The nanobody covered a surface made mostly of loops, with a few helical residues, on a phosphoribulokinase/uridine kinase domain-containing protein from mayflies of the family Baetidae. Acidic and basic side chains lay there among prolines, aromatic rings and an exposed leucine. Every structure and outcome described here was predicted by a model, and none was checked by experiment.

Target sequence: MSRKLHSLLPGSRYLGLDRYFRDLTDPEHQQVLGLDHINFDIPSALNWEAWRSSIQHILNGTEDTYTPCLSCPDDEKLPAKVLTVHPSVQVPETNMKVLILDGFLVLNDEWTSRLCDLKFYFTLTKEQCLLRRDLRNYDPPDVPGYFEECVWPEHERMKALSIQLNPDMVLVDGNRDCVENLDIMLTILKAKC

Starting nanobody, numbered sequentially rather than by an antibody scheme: QVQLVESGGGLVQAGGSLRLSCAASGATFSLSVVTWFRQAPGKEREFVAAVSLESGRTTYLPSVKGRFTISRDNAKNTVYLQMSSLKPEDTAVYYCGGTDKSSGYGGRRVDYWGQGTQVTVSS

Here is the predicted structure of the unmutated complex.
Amino acid sequence: MSRKLHSLLPGSRYLGLDRYFRDLTDPEHQQVLGLDHINFDIPSALNWEAWRSSIQHILNGTEDTYTPCLSCPDDEKLPAKVLTVHPSVQVPETNMKVLILDGFLVLNDEWTSRLCDLKFYFTLTKEQCLLRRDLRNYDPPDVPGYFEECVWPEHERMKALSIQLNPDMVLVDGNRDCVENLDIMLTILKAKC
Amino acid sequence: QVQLVESGGGLVQAGGSLRLSCAASGATFSLSVVTWFRQAPGKEREFVAAVSLESGRTTYLPSVKGRFTISRDNAKNTVYLQMSSLKPEDTAVYYCGGTDKSSGYGGRRVDYWGQGTQVTVSS
Repeated sequence: MSRKLHSLLPGSRYLGLDRYFRDLTDPEHQQVLGLDHINFDIPSALNWEAWRSSIQHILNGTEDTYTPCLSCPDDEKLPAKVLTVHPSVQVPETNMKVLILDGFLVLNDEWTSRLCDLKFYFTLTKEQCLLRRDLRNYDPPDVPGYFEECVWPEHERMKALSIQLNPDMVLVDGNRDCVENLDIMLTILKAKC
Repeated sequence: QVQLVESGGGLVQAGGSLRLSCAASGATFSLSVVTWFRQAPGKEREFVAAVSLESGRTTYLPSVKGRFTISRDNAKNTVYLQMSSLKPEDTAVYYCGGTDKSSGYGGRRVDYWGQGTQVTVSS
């Protein structure tokens, strides 16, 4: 979703949290109790210092020493339902500078949350989360039980914490058609102009 | 681009040892982590061990810890997996994976794969 929004806003910048996972040898990683798997669904799995530094460099107009990702695998295997601008979607023409911060835990970081002018949280059912996860490649791949014991419980816990931290965030039905969700987001962004 | 080539696989009796090699060529300065995976017939690919080329830190699948040792030789651009006390359940194709410093996944995505080397442990 956020990458599609980025493609519709000329001059916008994009920063994806999925580039900021700690490497597999990092001592900050925690194991899932009872599974031979690192818990990638909690904040300690991510390098928040590097994330926040990258944001500061973008906002200050200075060189970021972190090498950006040359490709992103998100949504690569999804149907091409919204690869083109739908005729009914109004693309706003604006001179405002837009920075898009994308990630499953971006609204769980207080520093990041305080910088955001607009906050969107896409809600999914457990079944939809599982279906979307089955479309992604992970290295290391999920072990049996990982979704039920880790991914979904952590999702519910992190959602509750993000709501508490961000009472002003906009909940968006993630099961809704992508074109409709883009129209909702663009309408809200336009109202901010 | 980085190319990874595994070698050192073969047939060994239970309790035996093998040393696998992952030789890297090309833009090897761009690698941050080298990881060994394995895949047994009919099973999903499984993490075995990783080494950070920047810090030297290592991590292991719990079931191989104490039996397998991952190490690096910077002069040869090669990462080794020393396997000892091998068991029949260690039988698999072993793959070397490399994570580029520019990757947005840190260790969640392998950017370069070798073609694999077969390890067979007979009882």

In the starting model, the binder's Phe47, Ala50 and Thr59 gathered around target Leu24, while its Phe37 and Phe47 lay against target Pro140. Binder Val33 met target Asp23, and binder Leu61 and Pro62 met target Asp36. From CDR3, Arg108 reached target Phe21, Phe40 and Tyr138. Target Asp139 touched the binder's Val110 and formed a salt bridge with its Arg45. Each mutant was made from the reference, the best design up to that point, and compared with it.

The S52N/R109M mutant came out behind the starting design in the prediction. Binder Ser52, in CDR2, had grazed target Asp23 and Thr25, and binder Arg109, in CDR3, had grazed target Ser71, Cys72 and Asp139. Methionine removed a positive charge near that aspartate, which may have mattered, but the mutant could not be placed reliably and the two edits could not be separated.

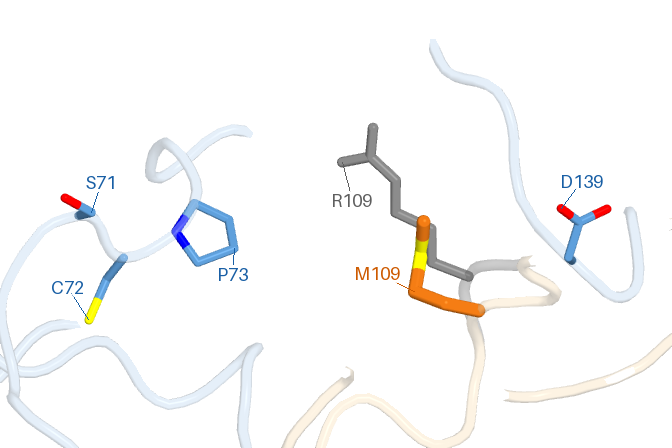
R109M near target Ser71, Cys72, Pro73 and Asp139, with the old side chain gray, the new one orange and the target's residues blue. Throughout, dashed lines are the polar contacts of just the one model drawn; the discussion ignores those that don't recur across predictions.

With V33I/T35I/R109D, the prediction fell far behind the reference. The first two edits enlarged CDR1 side chains: Val33 had rested on target Asp23, and Thr35 had only brushed target Leu24. The third reversed a charge near target Asp139. Crowding and repulsion were both plausible, with no trustworthy pose to decide between them.

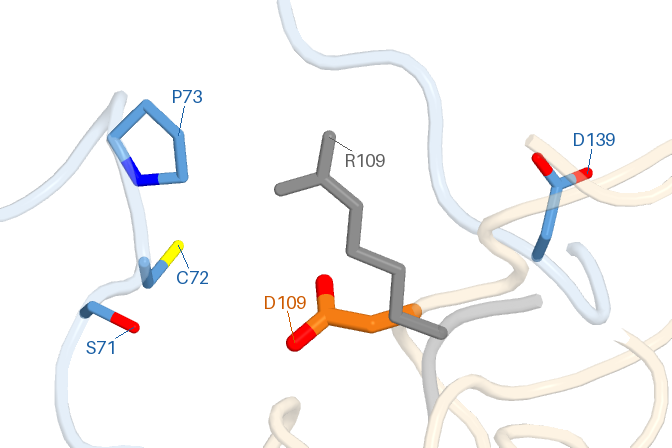
R109D beside target Ser71, Cys72, Pro73 and Asp139.

R109D on its own also came out far behind. This edit was therefore enough to leave the binder without a settled position, although its Arg109 had made only faint contacts. A likely reason was that the new carboxylate was unwelcome near target Asp139.

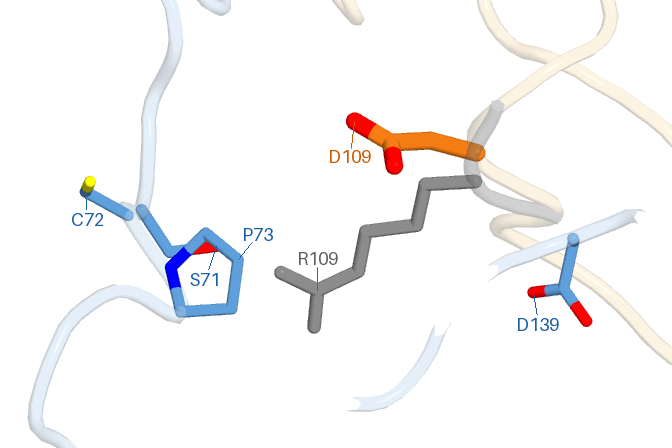
R109D laid onto the reference pose, with target Ser71, Cys72, Pro73 and Asp139.

R57Y/G106N ended far behind in the prediction. Arg57 of CDR2 had leaned on target Pro27, and Gly106 of CDR3 had skimmed target Phe21, Arg22 and Asp23. Tyrosine exchanged a flexible cation for a rigid ring, while asparagine added bulk close to the target loop. Either might have been at fault, and no dependable complex emerged.

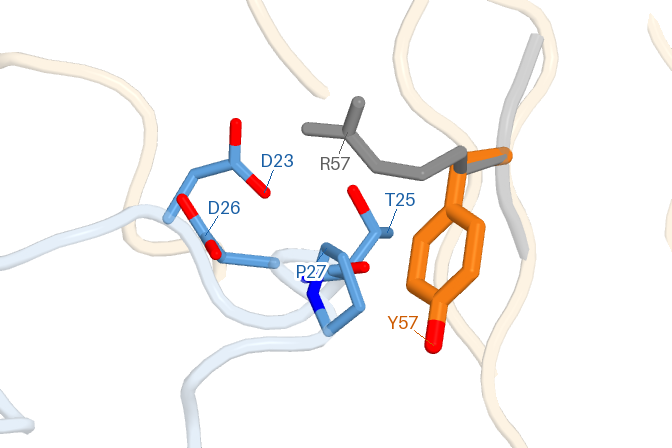
R57Y laid onto the reference pose, with target Asp23, Thr25, Asp26 and Pro27.

For S55W/G107Y, the predicted result was far behind the reference. Binder Ser55 had made slight contact with target Thr25. Binder Gly107 had sat between two target loops, lightly touching Arg22 to Leu24 on one and Asp139 and Pro140 on the other. The model found no convincing placement, perhaps because a tyrosine could not fit that gap, though the tryptophan may have contributed.

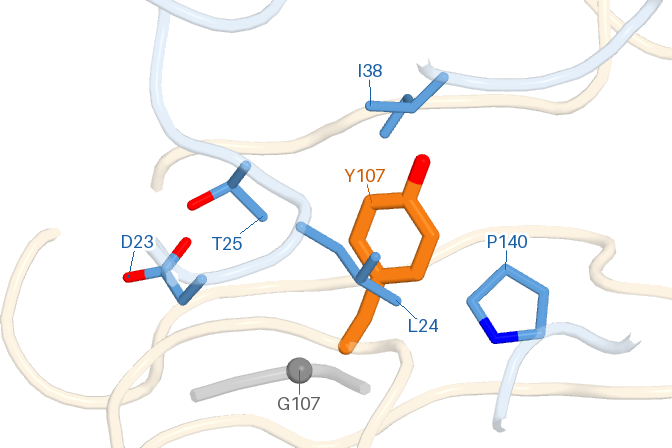
G107Y laid onto the reference pose, among target Asp23, Leu24, Thr25, Ile38 and Pro140.

The single edit V110A left the design far behind in the prediction. Val110 of CDR3 had packed against target Asp139, and trimming it to a methyl group left the binding mode uncertain. The branched side chain probably supported that contact, the shape of CDR3, or both.

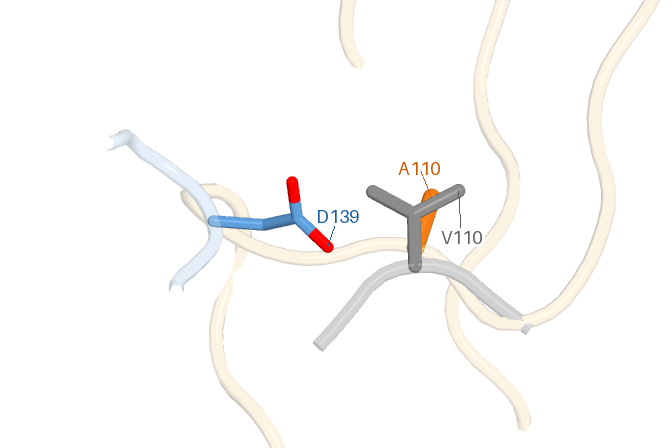
V110A laid onto the reference pose, beside target Asp139.

R57L/Y105W/R108N came out far behind. Binder Arg57 had contacted target Pro27, and binder Tyr105 had brushed target Arg19 and Phe21. Binder Arg108 had lain against target Phe21, Phe40 and Tyr138, despite the like charge of target Arg133 nearby. Asparagine seemed too short to span those rings, but three edits and no reliable pose left the cause open.

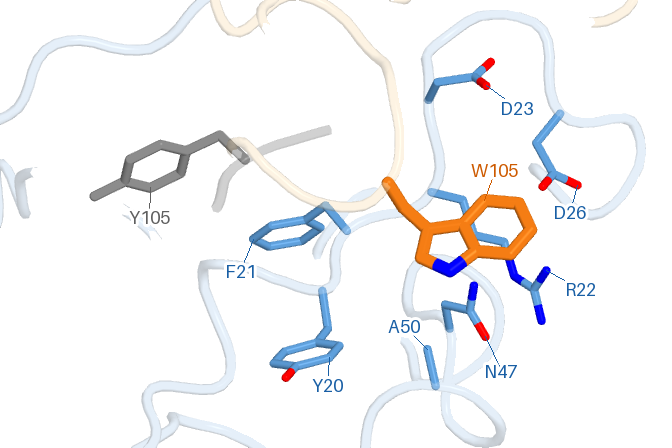
Y105W laid onto the reference pose, with target Tyr20, Phe21, Arg22 and Asp23 among the residues drawn.

S103L came out ahead in the prediction and became the reference. Leucine at this CDR3 position touched target Arg19 only lightly, as serine had, so local packing did not explain the gain. Elsewhere, binder Arg108 acquired a salt bridge with target Asp142, suggesting that the edit acted through the way the loop sat.

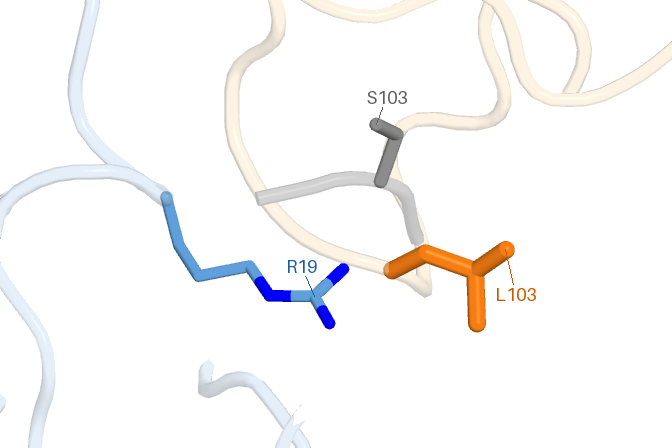
S103L beside target Arg19.

Y105F/R109K, built on the Leu103 design, fell far behind it. In the reference model, binder Tyr105 packed against the target's Tyr20 and Ala50 and shared a main-chain hydrogen bond with target Arg19, whose charge lay close to binder Arg109. The edits removed a hydroxyl and swapped one cation for another, yet no secure pose remained. The old contacts did not explain so large a loss.

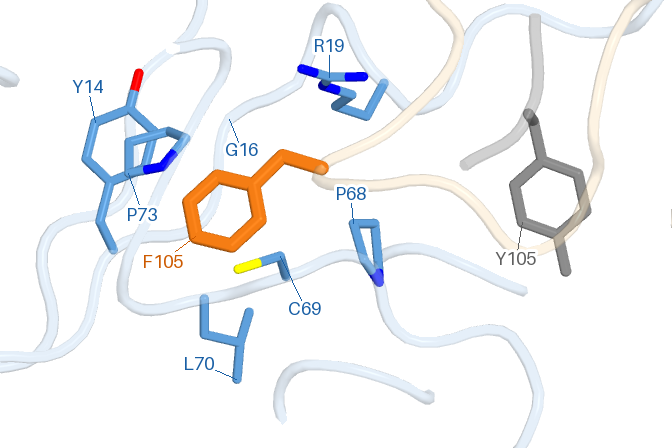
Y105F laid onto the reference pose, with target Tyr14, Gly16, Arg19 and Pro68 among the residues drawn.

The prediction put G106V/R108V far behind. Binder Gly106 had lain lightly against target Phe21 and Arg22, while binder Arg108 had supplied both the aromatic packing and the salt bridge to target Asp142. Valine could offer neither that reach nor that charge, and in place of glycine it would restrict the backbone. Either could account for the lack of a well-defined complex.

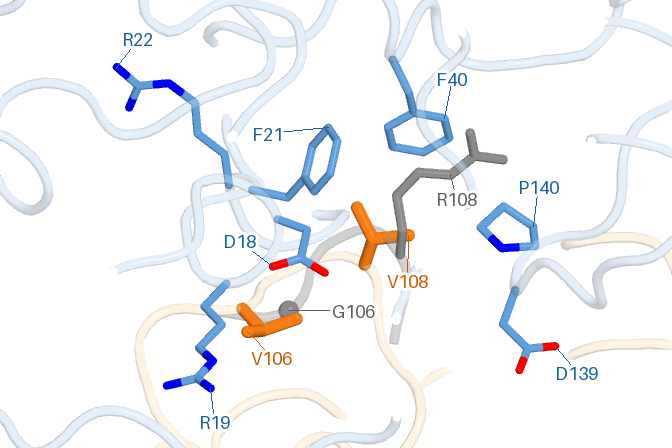
R108V and G106V with target Arg19, Phe21, Arg22, Phe40, Asp139 and Pro140.

G104P also finished far behind the reference. Binder Gly104 had only grazed target Arg19, and proline found a new contact with target Tyr66. However, the binder lost the main-chain bond from its Tyr105 to target Arg19, the salt bridge from its Arg108 to target Asp142, and the packing of its Trp113 on target Asp139. The rigid ring apparently reshaped CDR3 at a cost exceeding the local gain.

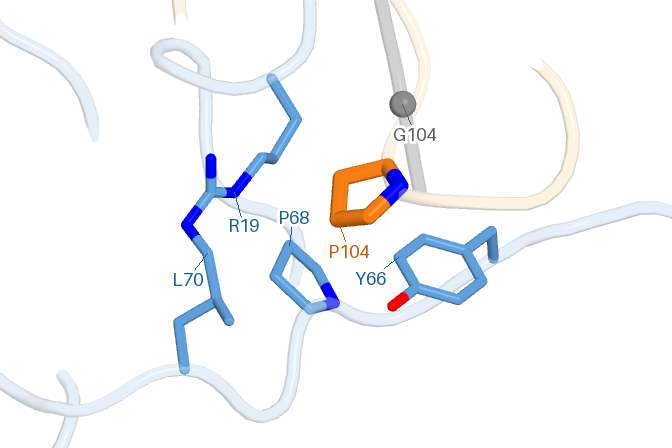
G104P with target Arg19, Tyr66, Pro68 and Leu70.

S52N/S102N/L103S came out ahead in the prediction. Where binder Ser52 had just reached target Thr25, asparagine packed against it and hydrogen-bonded to target Asp23, a natural partner for an amide. Binder Asn102 brushed target Thr67, whereas serine had made no steady contact. The binder also gained hydrogen bonds through its backbone: from the restored Ser103 to target Arg19, from Gly104 to target Tyr66, and from Arg108 and Val110 to target Asp139. These seemed to outweigh the loss of the salt bridge to target Asp142, though no single edit could be credited. The new reference kept Asn52 and Asn102 and dropped Leu103.

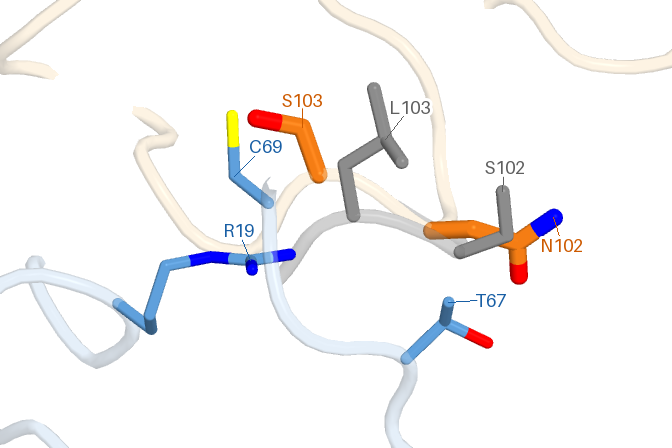
L103S and S102N with target Arg19, Thr67 and Cys69.

L53W/G104A moved ahead of that design in the prediction, and both edits were carried forward. Neither leucine nor tryptophan at CDR2 position 53 had lasting contact with the target. Binder Ala104 packed on target Cys69, replacing glycine's backbone bond to target Tyr66, and binder Gly107 switched its main-chain partner from target Arg22 to Phe21. A methyl group may have added packing without proline's constraint, but an indirect effect of the tryptophan remained possible.

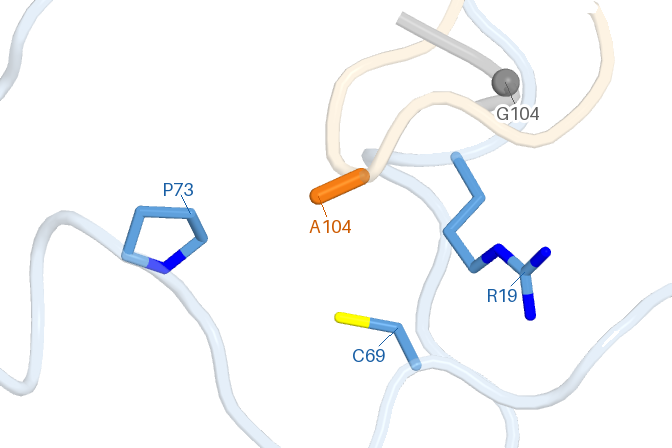
G104A with target Arg19, Cys69 and Pro73, the earlier binder laid onto the new pose.

R57G/Y105L came out about level, so the reference was unchanged. Binder Arg57 had by then formed a salt bridge with target Asp23, hydrogen bonds to the backbone and side chain of target Thr25, and packing on target Thr25 and Pro27. Glycine kept only a faint touch on Thr25. Binder Leu105 retained tyrosine's contact with target Asp18 and added target Tyr138. Either this offset the loss, or the arginine mattered less than its contacts implied.

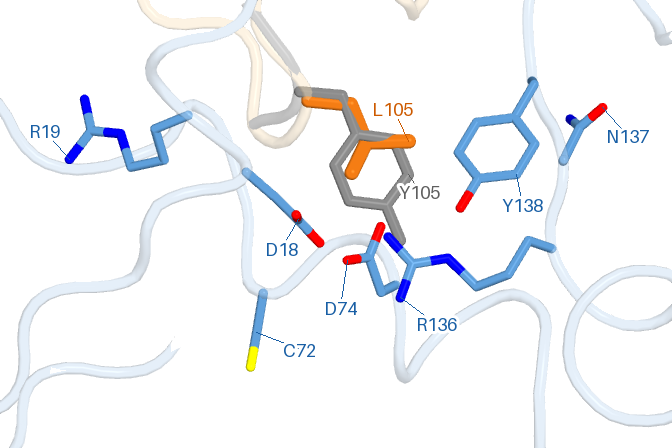
Y105L with target Asp18, Arg19, Arg136, Asn137 and Tyr138.

With R57W/N102S/A104G, the design came out far behind. Binder Trp57 kept the contact with target Pro27 but none of arginine's polar bonds. The two reversions gave up packing on target Thr67 and Cys69, and CDR3 settled differently. Its Ser102 grazed target Arg19 and Tyr66, its Tyr105 packed on Arg19, and its Gly104 and Gly106 made main-chain bonds to target Tyr20 and Leu24, while its Gly107 lost the bond to target Phe21. The new contacts evidently did not compensate.

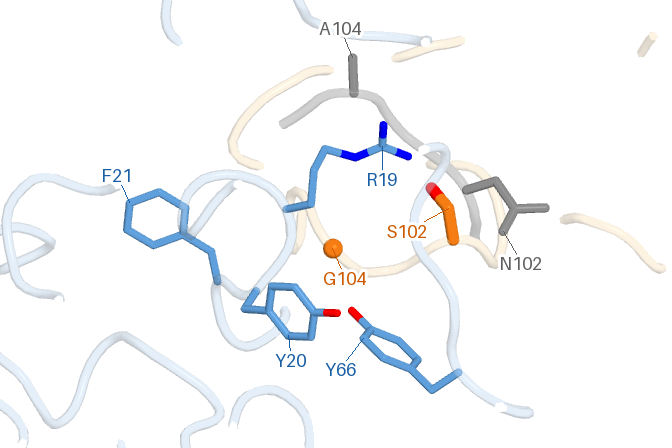
A104G and N102S with target Arg19, Tyr20, Phe21 and Tyr66, the earlier binder laid onto the new pose.

N52Q alone put the design far behind in the prediction. Binder Asn52 had hydrogen-bonded to target Asp23. Glutamine offered the same amide on a chain one carbon longer, yet the mutant had no reliable pose, suggesting that there was little room for extra length.

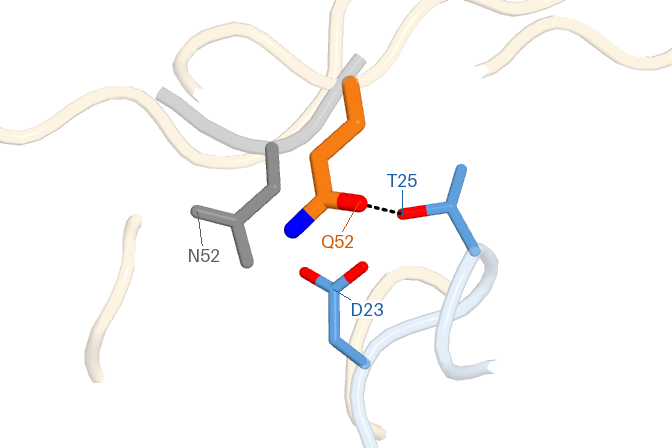
N52Q beside target Asp23 and Thr25.

R57H/R108K came out far behind as well. Binder His57 merely brushed target Thr25 and lost the salt bridge to target Asp23. Binder Lys108 still lay on the three aromatic rings near target Arg133, but lacked the main-chain bond to target Asp139, and binder Phe47 came away from target Pro140. Keeping the charge and packing at position 108 was not enough in this combination.

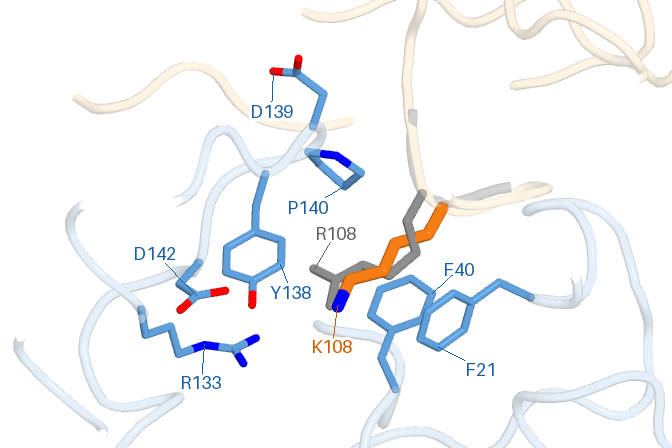
R108K with target Phe21, Phe40, Arg133, Tyr138 and Asp139.

The prediction for R57V/R108N was far behind the reference. Valine could not reproduce binder Arg57's polar bonds to target Asp23 and Thr25, and asparagine probably could not cover the rings that binder Arg108 had reached. With no credible pose, the loss could not be divided between them.

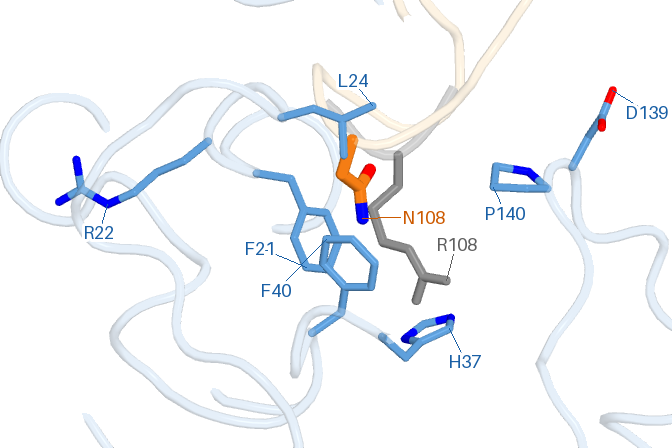
R108N with target Phe21, Arg22, Leu24, Phe40, Asp139 and Pro140.

The best design overall carried S52N/L53W/S102N/G104A. It came out far ahead of the start in the prediction, with an interface modelled at moderate confidence.

Final sequence: QVQLVESGGGLVQAGGSLRLSCAASGATFSLSVVTWFRQAPGKEREFVAAVNWESGRTTYLPSVKGRFTISRDNAKNTVYLQMSSLKPEDTAVYYCGGTDKNSAYGGRRVDYWGQGTQVTVSS

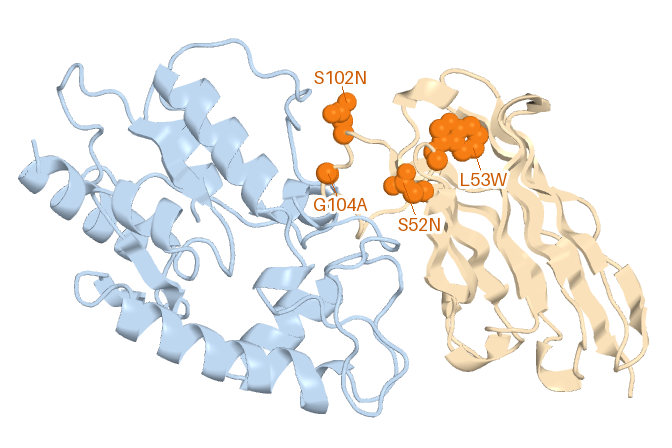
The final complex, with the target pale blue, the binder pale orange and the side chains that differ from the start as orange spheres.

The predictions favored a binder that held two target loops together. On the loop from target Phe21 to Pro27, the binder's Phe47, Ala50 and Thr59 covered Leu24, while its Asn52 and Arg57 supplied polar partners for Asp23 and Thr25. On the other loop, the binder's Phe37 and Phe47 covered target Pro140, its Val110 packed on and bonded to target Asp139, and its Arg109 bonded to the backbone of target Asn137. Binder Arg108 linked the two by lying across target Phe21, Phe40 and Tyr138.

The favored binder side chains were a short amide at 52, a branched hydrophobic group at 110 and arginine at 109. The best design also had alanine at 104 against target Cys69, asparagine at 102 against target Thr67, and glycines at 106 and 107. Arginine appeared preferable at 108, though it was never replaced alone, while Arg57 could give way to glycine when Leu105 was present. The clearest things to avoid, each a large predicted loss by itself, were aspartate at 109, alanine at 110, proline at 104 and glutamine at 52. Larger residues at 106 and 107 also fared poorly, but only in mutants carrying other edits.